# Reading a Binding Site: A Nanobody Against Glutaredoxin

## The surface and its problem

How does a small antibody domain hold a surface that offers very different chemistry within a few ångströms? The target is glutaredoxin, or possibly one domain of it, and the binder is a nanobody, a single-domain antibody of 120 residues. The site has an exposed tyrosine at its centre, greasy leucine and valine side chains beside it, acids and bases close together on its helices, and a loop containing glycine. A good binder must fit the aromatic ring, cover the greasy patches and put each charge next to a suitable partner.

Every structure and every verdict on binding below comes from computation; nothing here has been measured.

Target sequence: MELIGYSKCGTCQKARKYLSARDIRYVWREITEKPPTMEELRGILYSGVELKRLLNTSGQVYRELNIKEMLVSMDVEEVLRLLSKNPMLVKRPILMTCDGNTLVGFNEEEWNKTIK

Starting binder sequence: QVQLVETGGGLVQAGGSLRLSCAASGNIDSSYDMGWFRQAPGKQRELVAAIDDKGPPYYADSVKGRFTISRDNTKGSVYLQMNSLKPEDTAVYYCAAAKLSVGAKPDTYWGRGTQVTVSS

Here is the predicted structure of the unmutated complex.
Amino acid sequence: MELIGYSKCGTCQKARKYLSARDIRYVWREITEKPPTMEELRGILYSGVELKRLLNTSGQVYRELNIKEMLVSMDVEEVLRLLSKNPMLVKRPILMTCDGNTLVGFNEEEWNKTIK
Amino acid sequence: QVQLVETGGGLVQAGGSLRLSCAASGNIDSSYDMGWFRQAPGKQRELVAAIDDKGPPYYADSVKGRFTISRDNTKGSVYLQMNSLKPEDTAVYYCAAAKLSVGAKPDTYWGRGTQVTVSS
């Protein structure tokens, strides 16, 4: 498993505690040091994740760039490129499992259904 | 409704070539993106190549220049030509089709996979 997140994010730390409490091994990935690539983001969509769920709507970058209005005129490729260039726009944490599941954002109920 | 079936996998020596084919049953039209993924034992499934109806094909950096994706929209088929194969290309290869959009949940179909083994 790989867990992508931001070390100063409280939700990311909740996800790390969730995995540790269950003795689940994972590799931590700091989103600002190793941002998700176009390849990885596209793969997340193929896994069944809605593109809008990948957007961090509560961040400063989202507000400052007026992302909500930009999305009206953007296609999928353009949004993925935006996210790959602006890792703080990416919703976190992201858990990628070895069986091909992807969980975006921490929700204990959703994580309980997918993990174990 | 839609089933994807991969063929063309097998055992090949390093430096060799394989051509994977993926046939779709049901209605896969040009609005679907199609792609190839692979998964080696103990690793995460990764996108290898993808093709849509608008832009150039997408390739993972690890396969650029060696792999070529193509599609036949009249058959709903997608192909992966794999040249200069390396042992690290050994994996189960999966065909996928997805109707991606900004505002809706993806409509995604997966094949069952075909094994590719590259011996040194």

Numbering runs sequentially along each chain, so it differs from standard antibody schemes.

In the starting model, target Tyr46 is the hub. Binder Phe37, Ala96, Ala98, Thr108 and Trp110 all rest against it. Leu100 and Val102 cover the greasy patch around Leu45, Leu51 and Val76, while Pro106 sits on the Gly48–Val49 loop. On the framework side, the side chains of Gln39 and Gln44 hydrogen-bond to the target backbone at Cys98 and Met96, and Leu47 lies against Glu39 and Arg42. This starting design is the first baseline.

## The end of CDR3 and the glycine loop

The first variant carries K105N and P106V. In the baseline, Lys105 only grazes target Gly48 and Glu50, while Pro106 makes firmer contact with Gly48 and Val49. The K105N, P106V variant probably binds the target far worse, so the baseline stays. The model no longer settles on a placement it can trust, so there are no new contacts to interpret. Nor can the loss be assigned to one of the two mutations.

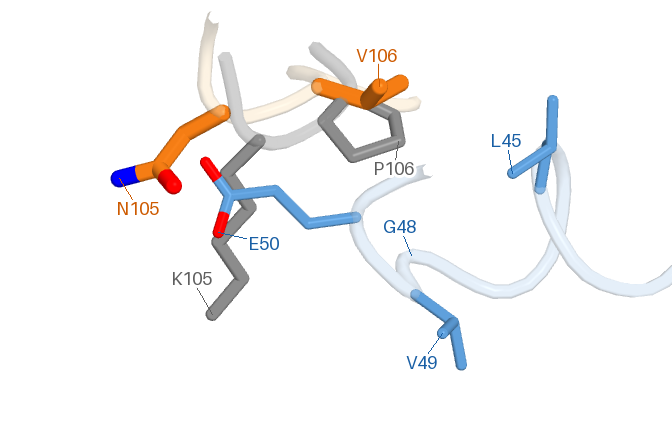
Close-up of K105N and P106V, with old side chains gray, new ones orange and target residues Leu45, Gly48, Val49 and Glu50 blue. The close-ups each come from a single predicted structure, whose polar contacts are dashed; the description keeps to bonds found in a majority of the models.

The next variant pairs A96R with P106E. Ala96 is a small residue against the Tyr46 ring, and Pro106 again covers Gly48 and Val49. Owing to A96R and P106E, the complex is predicted to weaken greatly, and the baseline is kept. Again no reliable placement emerges. Both mutations put a charge where a nonpolar side chain had been, which may be the trouble, but the pair cannot say which matters more.

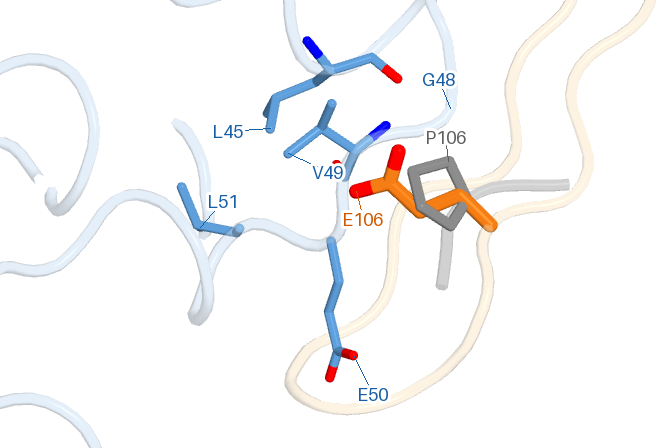
Close-up of P106E, laid onto the earlier design's pose, with target Leu45, Gly48, Val49, Glu50 and Leu51.

## CDR2 beside the first helix

Now consider Y58H, a single mutation in CDR2. The Tyr58 side chain hydrogen-bonds to the backbone of target Glu39 and lies against that residue. In this binder, Y58H is predicted to boost binding, and it becomes part of the new baseline. His58 turns to Arg42, making a hydrogen bond and resting against it. Elsewhere, Leu100 now also reaches Tyr46, and Pro106 reaches Leu45. A likely reason is that the smaller, more polar ring finds a better partner in Arg42 than the tyrosine had in Glu39.

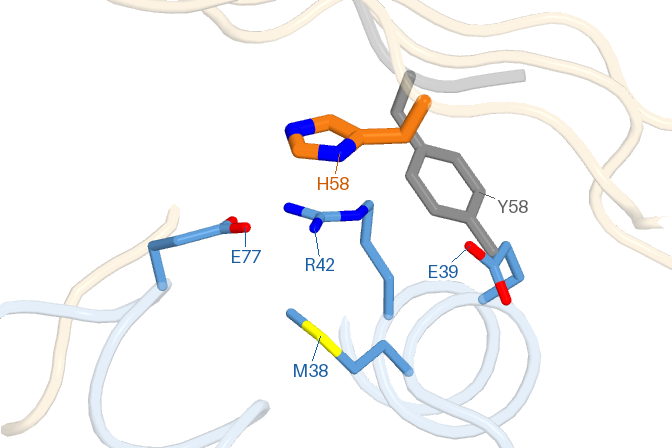
Close-up of Y58H, with target Met38, Glu39, Arg42 and Glu77.

## The body of CDR3

S101G removes a small polar side chain that lightly touches target Leu51 and Val76. The S101G variant probably binds the target far worse, and the baseline is unchanged. The model gives no dependable pose. The lost contact is too slight to explain so large a drop, so the cause stays open.

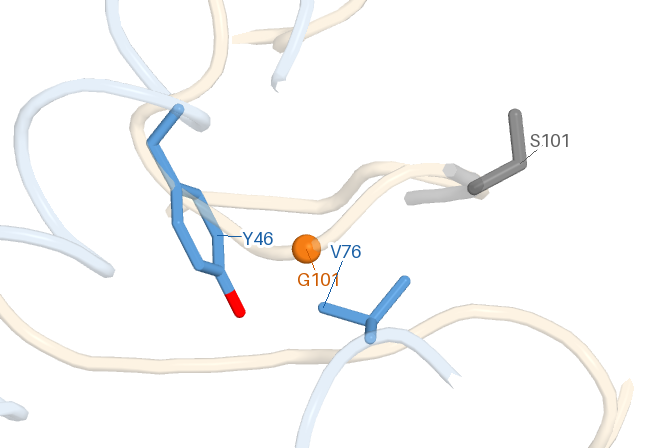
Close-up of S101G, laid onto the earlier design's pose, with target Tyr46 and Val76.

A96K returns to the small residue against Tyr46, this time with nothing else altered. Owing to A96K, the complex is predicted to weaken greatly, and the mutation is dropped. The placement is again unreliable. Here the loss does belong to position 96: a long, charged side chain probably cannot take the place of a small nonpolar one against the ring.

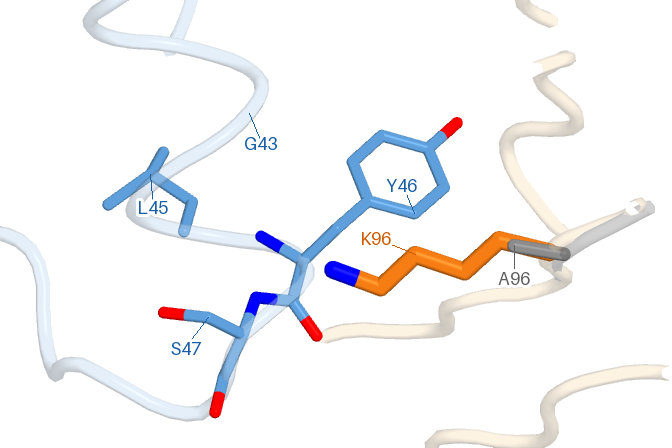
Close-up of A96K, laid onto the earlier design's pose, with target Gly43, Leu45, Tyr46 and Ser47.

The next variant combines Y59H in CDR2 with P106V in CDR3. Tyr59 has only a light touch on Glu39; Pro106 now covers Leu45, Gly48 and Val49. In this binder, Y59H with P106V is predicted to reduce binding severely, so the baseline stands. His59 keeps the same light touch, but Val106 holds only a faint contact with Leu45. Meanwhile Asp33 gains hydrogen bonds to Tyr46, through both its backbone and its side chain, and rests against the ring. The lost cover over the glycine loop may outweigh that gain, though the two mutations are not separated.

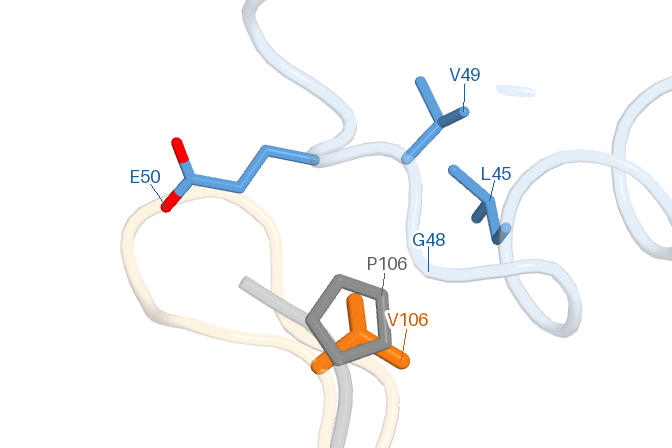
Close-up of P106V, with target Leu45, Gly48, Val49 and Glu50.

## CDR1 near the tyrosine

G35K places a long, positively charged side chain at a glycine that sits lightly near Tyr46. The G35K variant probably binds the target far worse, and the baseline remains. No trustworthy pose is found. The likeliest problem is size, since glycine has no side chain and lysine has a long one.

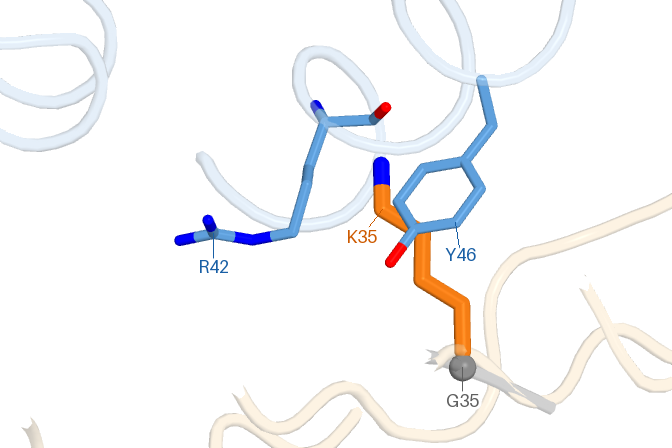
Close-up of G35K, laid onto the earlier design's pose, with target Arg42 and Tyr46.

## The crown of CDR3

K99R exchanges one positive side chain for another at a position with no steady contact to the target. Owing to K99R, the complex is predicted to strengthen, and Arg99 joins the baseline. Yet Arg99 has no steady target contact either. The modelled contacts do not explain the gain.

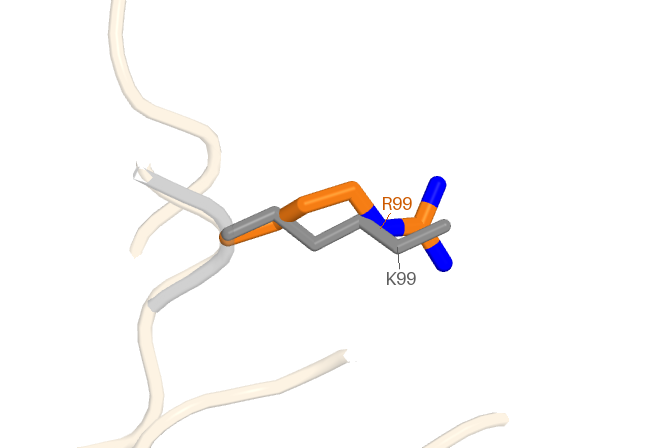
Close-up of K99R, where no target residue is near enough to be drawn.

A98L enlarges another small residue that rests against Tyr46. In this binder, A98L is predicted to reduce binding severely, so Ala98 is retained. The model finds no pose worth trusting. Since leucine is as nonpolar as alanine, extra bulk is the natural suspect.

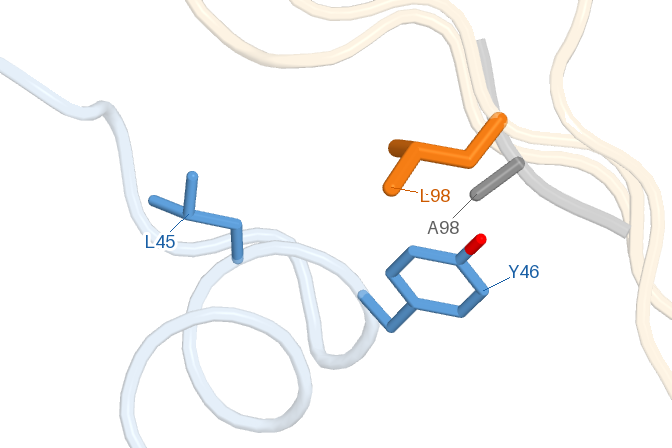
Close-up of A98L, with target Leu45 and Tyr46.

The next variant joins L100F to A104L. Leu100 covers Leu45 and Val76; Ala104 lies at the edge, near Glu50. The L100F, A104L variant probably binds the target far worse, and neither mutation is kept. Phe100 touches Leu45, Tyr46 and Val76, one residue more than before, while Leu104 stays at the edge near Glu50. These contacts do not account for the loss, a useful warning that more contact need not mean better predicted binding.

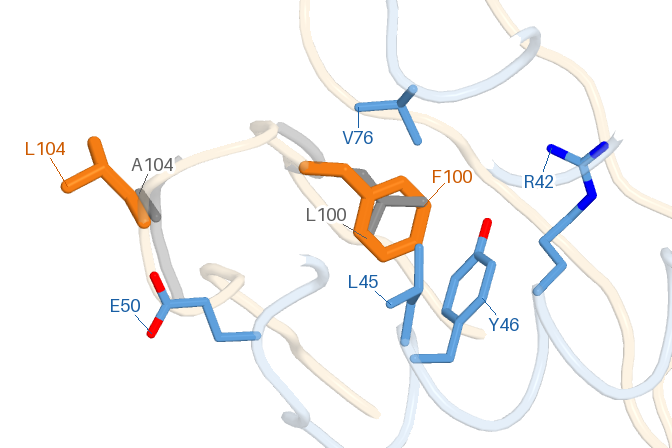
Close-up of L100F and A104L, with target Arg42, Leu45, Tyr46, Glu50 and Val76.

G103R adds a long positive side chain at a glycine lightly placed near Glu50 and Lys52. Owing to G103R, the complex is predicted to stay about as strong as before, and the baseline keeps its glycine. Arg103 stays near both residues and adds light touches to Leu71 and Val72, while Val102 loses its contact with Leu51. Attraction to Glu50 may be offset by repulsion from Lys52.

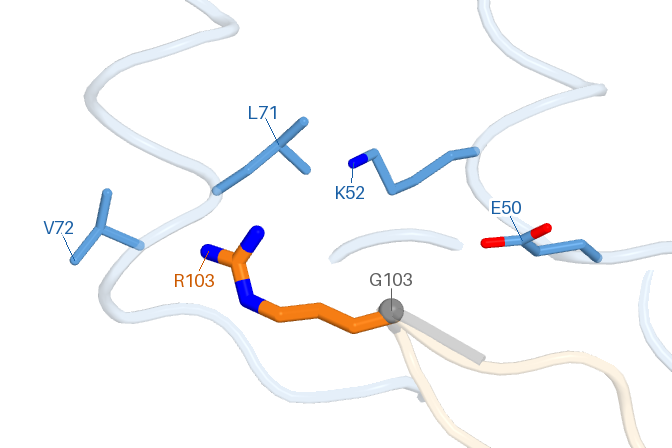
Close-up of G103R, with target Glu50, Lys52, Leu71 and Val72.

## CDR1 and its partners

D33E and P56I arrive together. Asp33 in CDR1 only lightly meets Tyr46, and Pro56 in CDR2 has no steady target contact. In this binder, D33E with P56I is predicted to boost binding, and both mutations enter the baseline. Glu33 forms a salt bridge with Arg42 and a hydrogen bond with Tyr46, and rests against the ring, despite sitting close to the like-charged Glu77. Ile56 still has no steady contact, but nearby Lys54 gains a salt bridge with Asp75. The longer acid probably helps by reaching Arg42, though the credit cannot be divided between the two mutations.

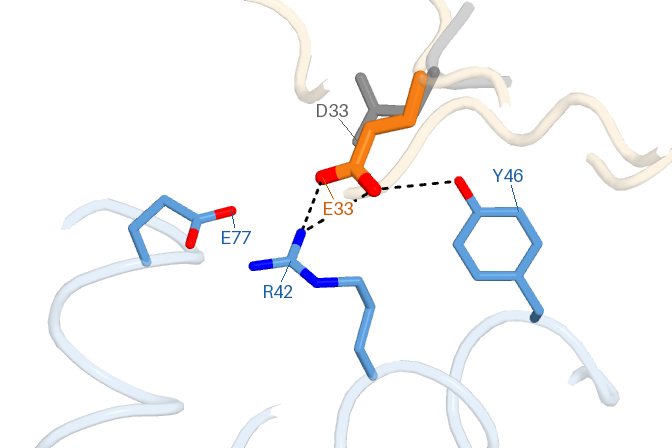
Close-up of D33E, with target Arg42, Tyr46 and Glu77.

E33D shortens that acid again, this time alongside G103L. Glu33 holds the Arg42 salt bridge and the Tyr46 hydrogen bond; Gly103 lies lightly near Glu50 and Lys52. The E33D, G103L variant probably binds the target far worse, and the baseline is untouched. Asp33 still rests against Tyr46 but has lost both polar links. Leu103 keeps the light touches of the glycine, and binder Arg45 newly meets Gly100. The shorter acid's lost grip on Arg42 is a plausible contributor, but G103L may share the blame.

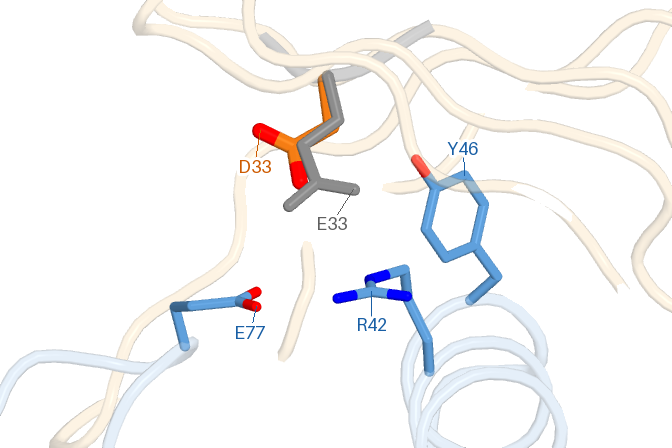
Close-up of E33D, with target Arg42, Tyr46 and Glu77.

E33R reverses the charge at position 33, and P106A trims the proline that covers Leu45, Gly48 and Val49. Owing to E33R and P106A, the complex is predicted to weaken greatly, so both are rejected. Arg33 rests against Tyr46 and Val76 without the salt bridge, Ala106 keeps only Gly48, and Thr108 loses its contacts with Tyr46, including a hydrogen bond to the backbone. A positive charge near Arg42 is probably unwelcome, but the smaller residue at 106 could also contribute.

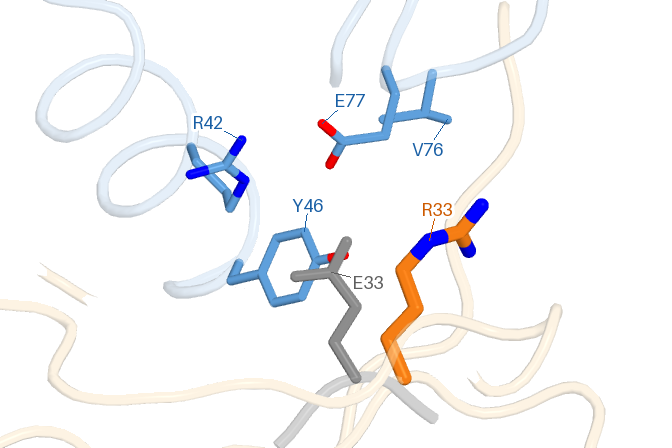
Close-up of E33R, with target Arg42, Tyr46, Val76 and Glu77.

A104G removes a single methyl group that lies near Glu50. In this binder, A104G is predicted to reduce binding severely, and Ala104 stays. No reliable pose results. So slight a contact cannot explain so large a loss, and the reason remains unclear.

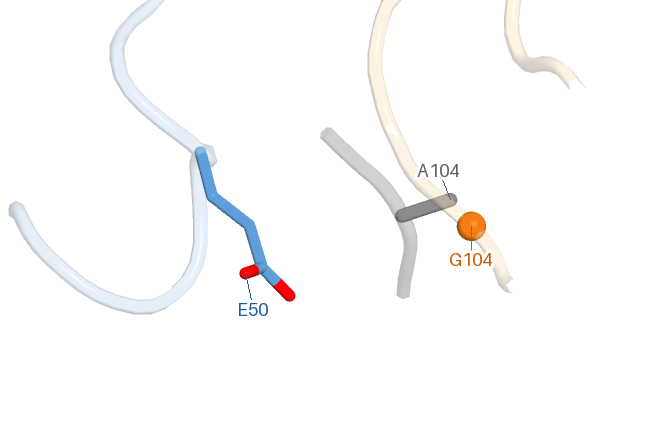
Close-up of A104G, laid onto the earlier design's pose, with target Glu50.

E33Q keeps nearly the same size at position 33 but removes the negative charge that pairs with Arg42 and sits near Glu77. The E33Q variant binds the target about equally, probably, and the baseline retains Glu33. Gln33 hydrogen-bonds to Arg42, Tyr46 and Glu77 and still rests against Tyr46. His58 now touches Glu39, while binder Asp53 comes close to the like-charged Glu77. The neutral side chain plausibly makes up for the lost salt bridge with its hydrogen bonds.

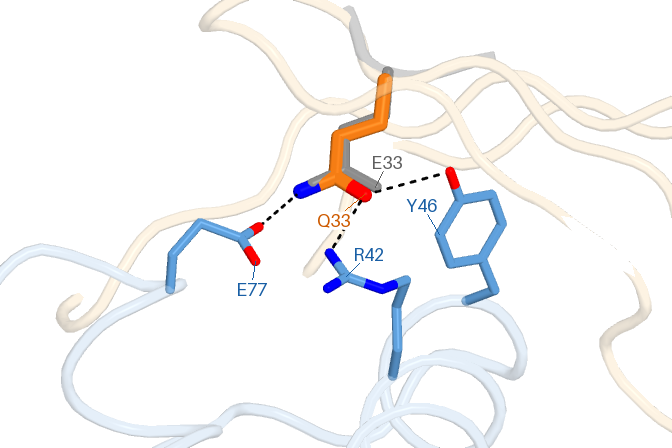
Close-up of E33Q, with target Arg42, Tyr46 and Glu77.

## CDR3 once more

A97L and P106M form the next pair. Ala97 lies lightly against Tyr46, and Pro106 covers Leu45, Gly48 and Val49. Owing to A97L and P106M, the complex is predicted to weaken greatly, and the baseline holds. Leu97 keeps the light touch, but Met106 moves to Glu50 and leaves the proline's former partners. Glu33 also rests against Arg42, while Thr108 loses its hydrogen bond to the Tyr46 backbone. The abandoned loop may explain the loss, but A97L cannot be excluded.

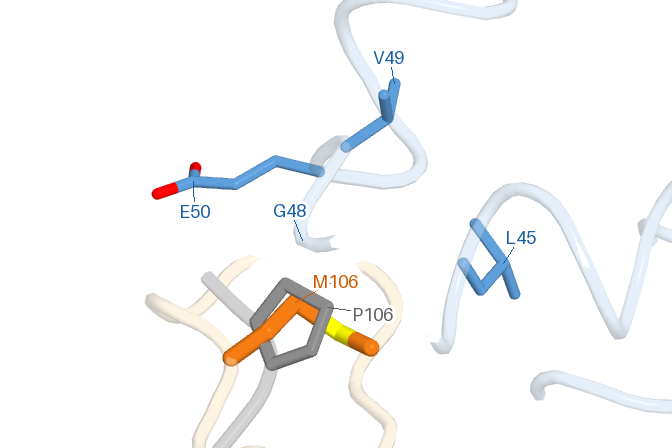
Close-up of P106M, with target Leu45, Gly48, Val49 and Glu50.

A97V tests position 97 alone, with a smaller increase in bulk. In this binder, A97V is not predicted to alter binding noticeably, and Ala97 remains. Val97 has the same light contact with Tyr46, which fits a result so close to the baseline.

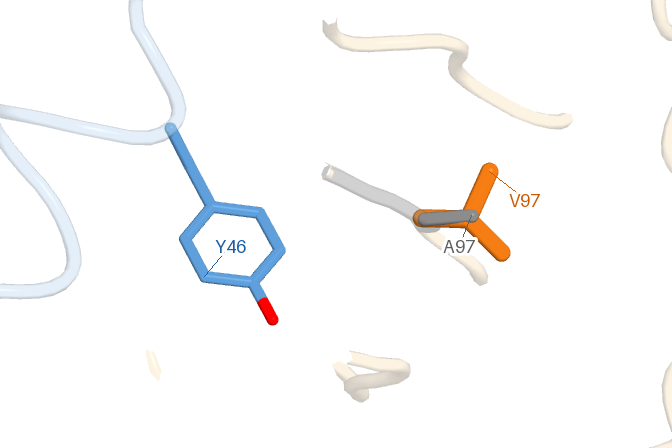
Close-up of A97V, with target Tyr46.

## What this target wants from a binder

The overall best design carries D33E, P56I, Y58H and K99R, and is predicted to bind far better than the start.

Final binder sequence: QVQLVETGGGLVQAGGSLRLSCAASGNIDSSYEMGWFRQAPGKQRELVAAIDDKGIPHYADSVKGRFTISRDNTKGSVYLQMNSLKPEDTAVYYCAAARLSVGAKPDTYWGRGTQVTVSS

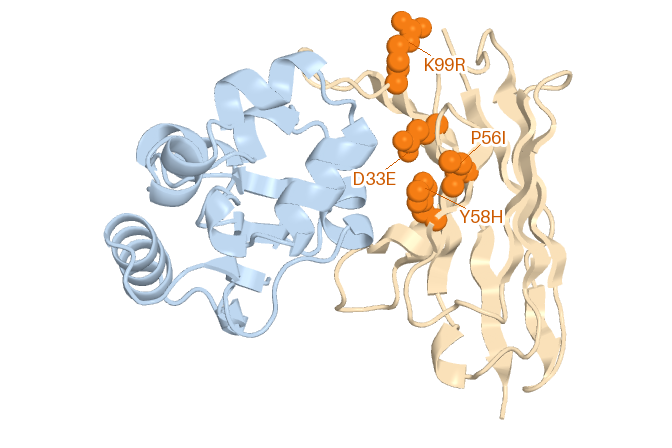
The whole final complex, with the target pale blue, the binder pale orange and the side chains that differ from the start shown as orange spheres.

The predictions favor a binder that fits closely around target Tyr46 and offers Arg42 a polar partner. At binder position 33, they favor a side chain long enough to reach both: glutamate and glutamine come out about equal, while aspartate and arginine appear only in weaker pairs once glutamate is in place. At position 58, histidine facing Arg42 is favored over tyrosine facing Glu39.

Around Tyr46, small residues suit CDR3. Position 96 should avoid lysine, and position 98 should avoid leucine. Position 97 tolerates valine, while leucine there is in doubt. Position 35 is best left as glycine rather than lysine.

Leu100 and Val102 supply the greasy cover for Leu45, Leu51 and Val76. Phenylalanine at 100 is unproven, having failed only alongside A104L. Proline at 106 suits the Gly48–Val49 loop: valine, glutamate, alanine and methionine all appear in much weaker variants, though always with a second mutation. Serine at 101 and alanine at 104 should not become glycine, even though their contacts do not show why. Position 103 accepts arginine without a predicted gain.

Some of the lessons are less certain. Arginine at 99 is favored without a visible contact to explain it, and isoleucine at 56 was never tested apart from D33E. The framework contacts made by Phe37, Gln39, Gln44, Leu47 and Trp110 persist in the final model but were never mutated, so keeping them is the cautious choice.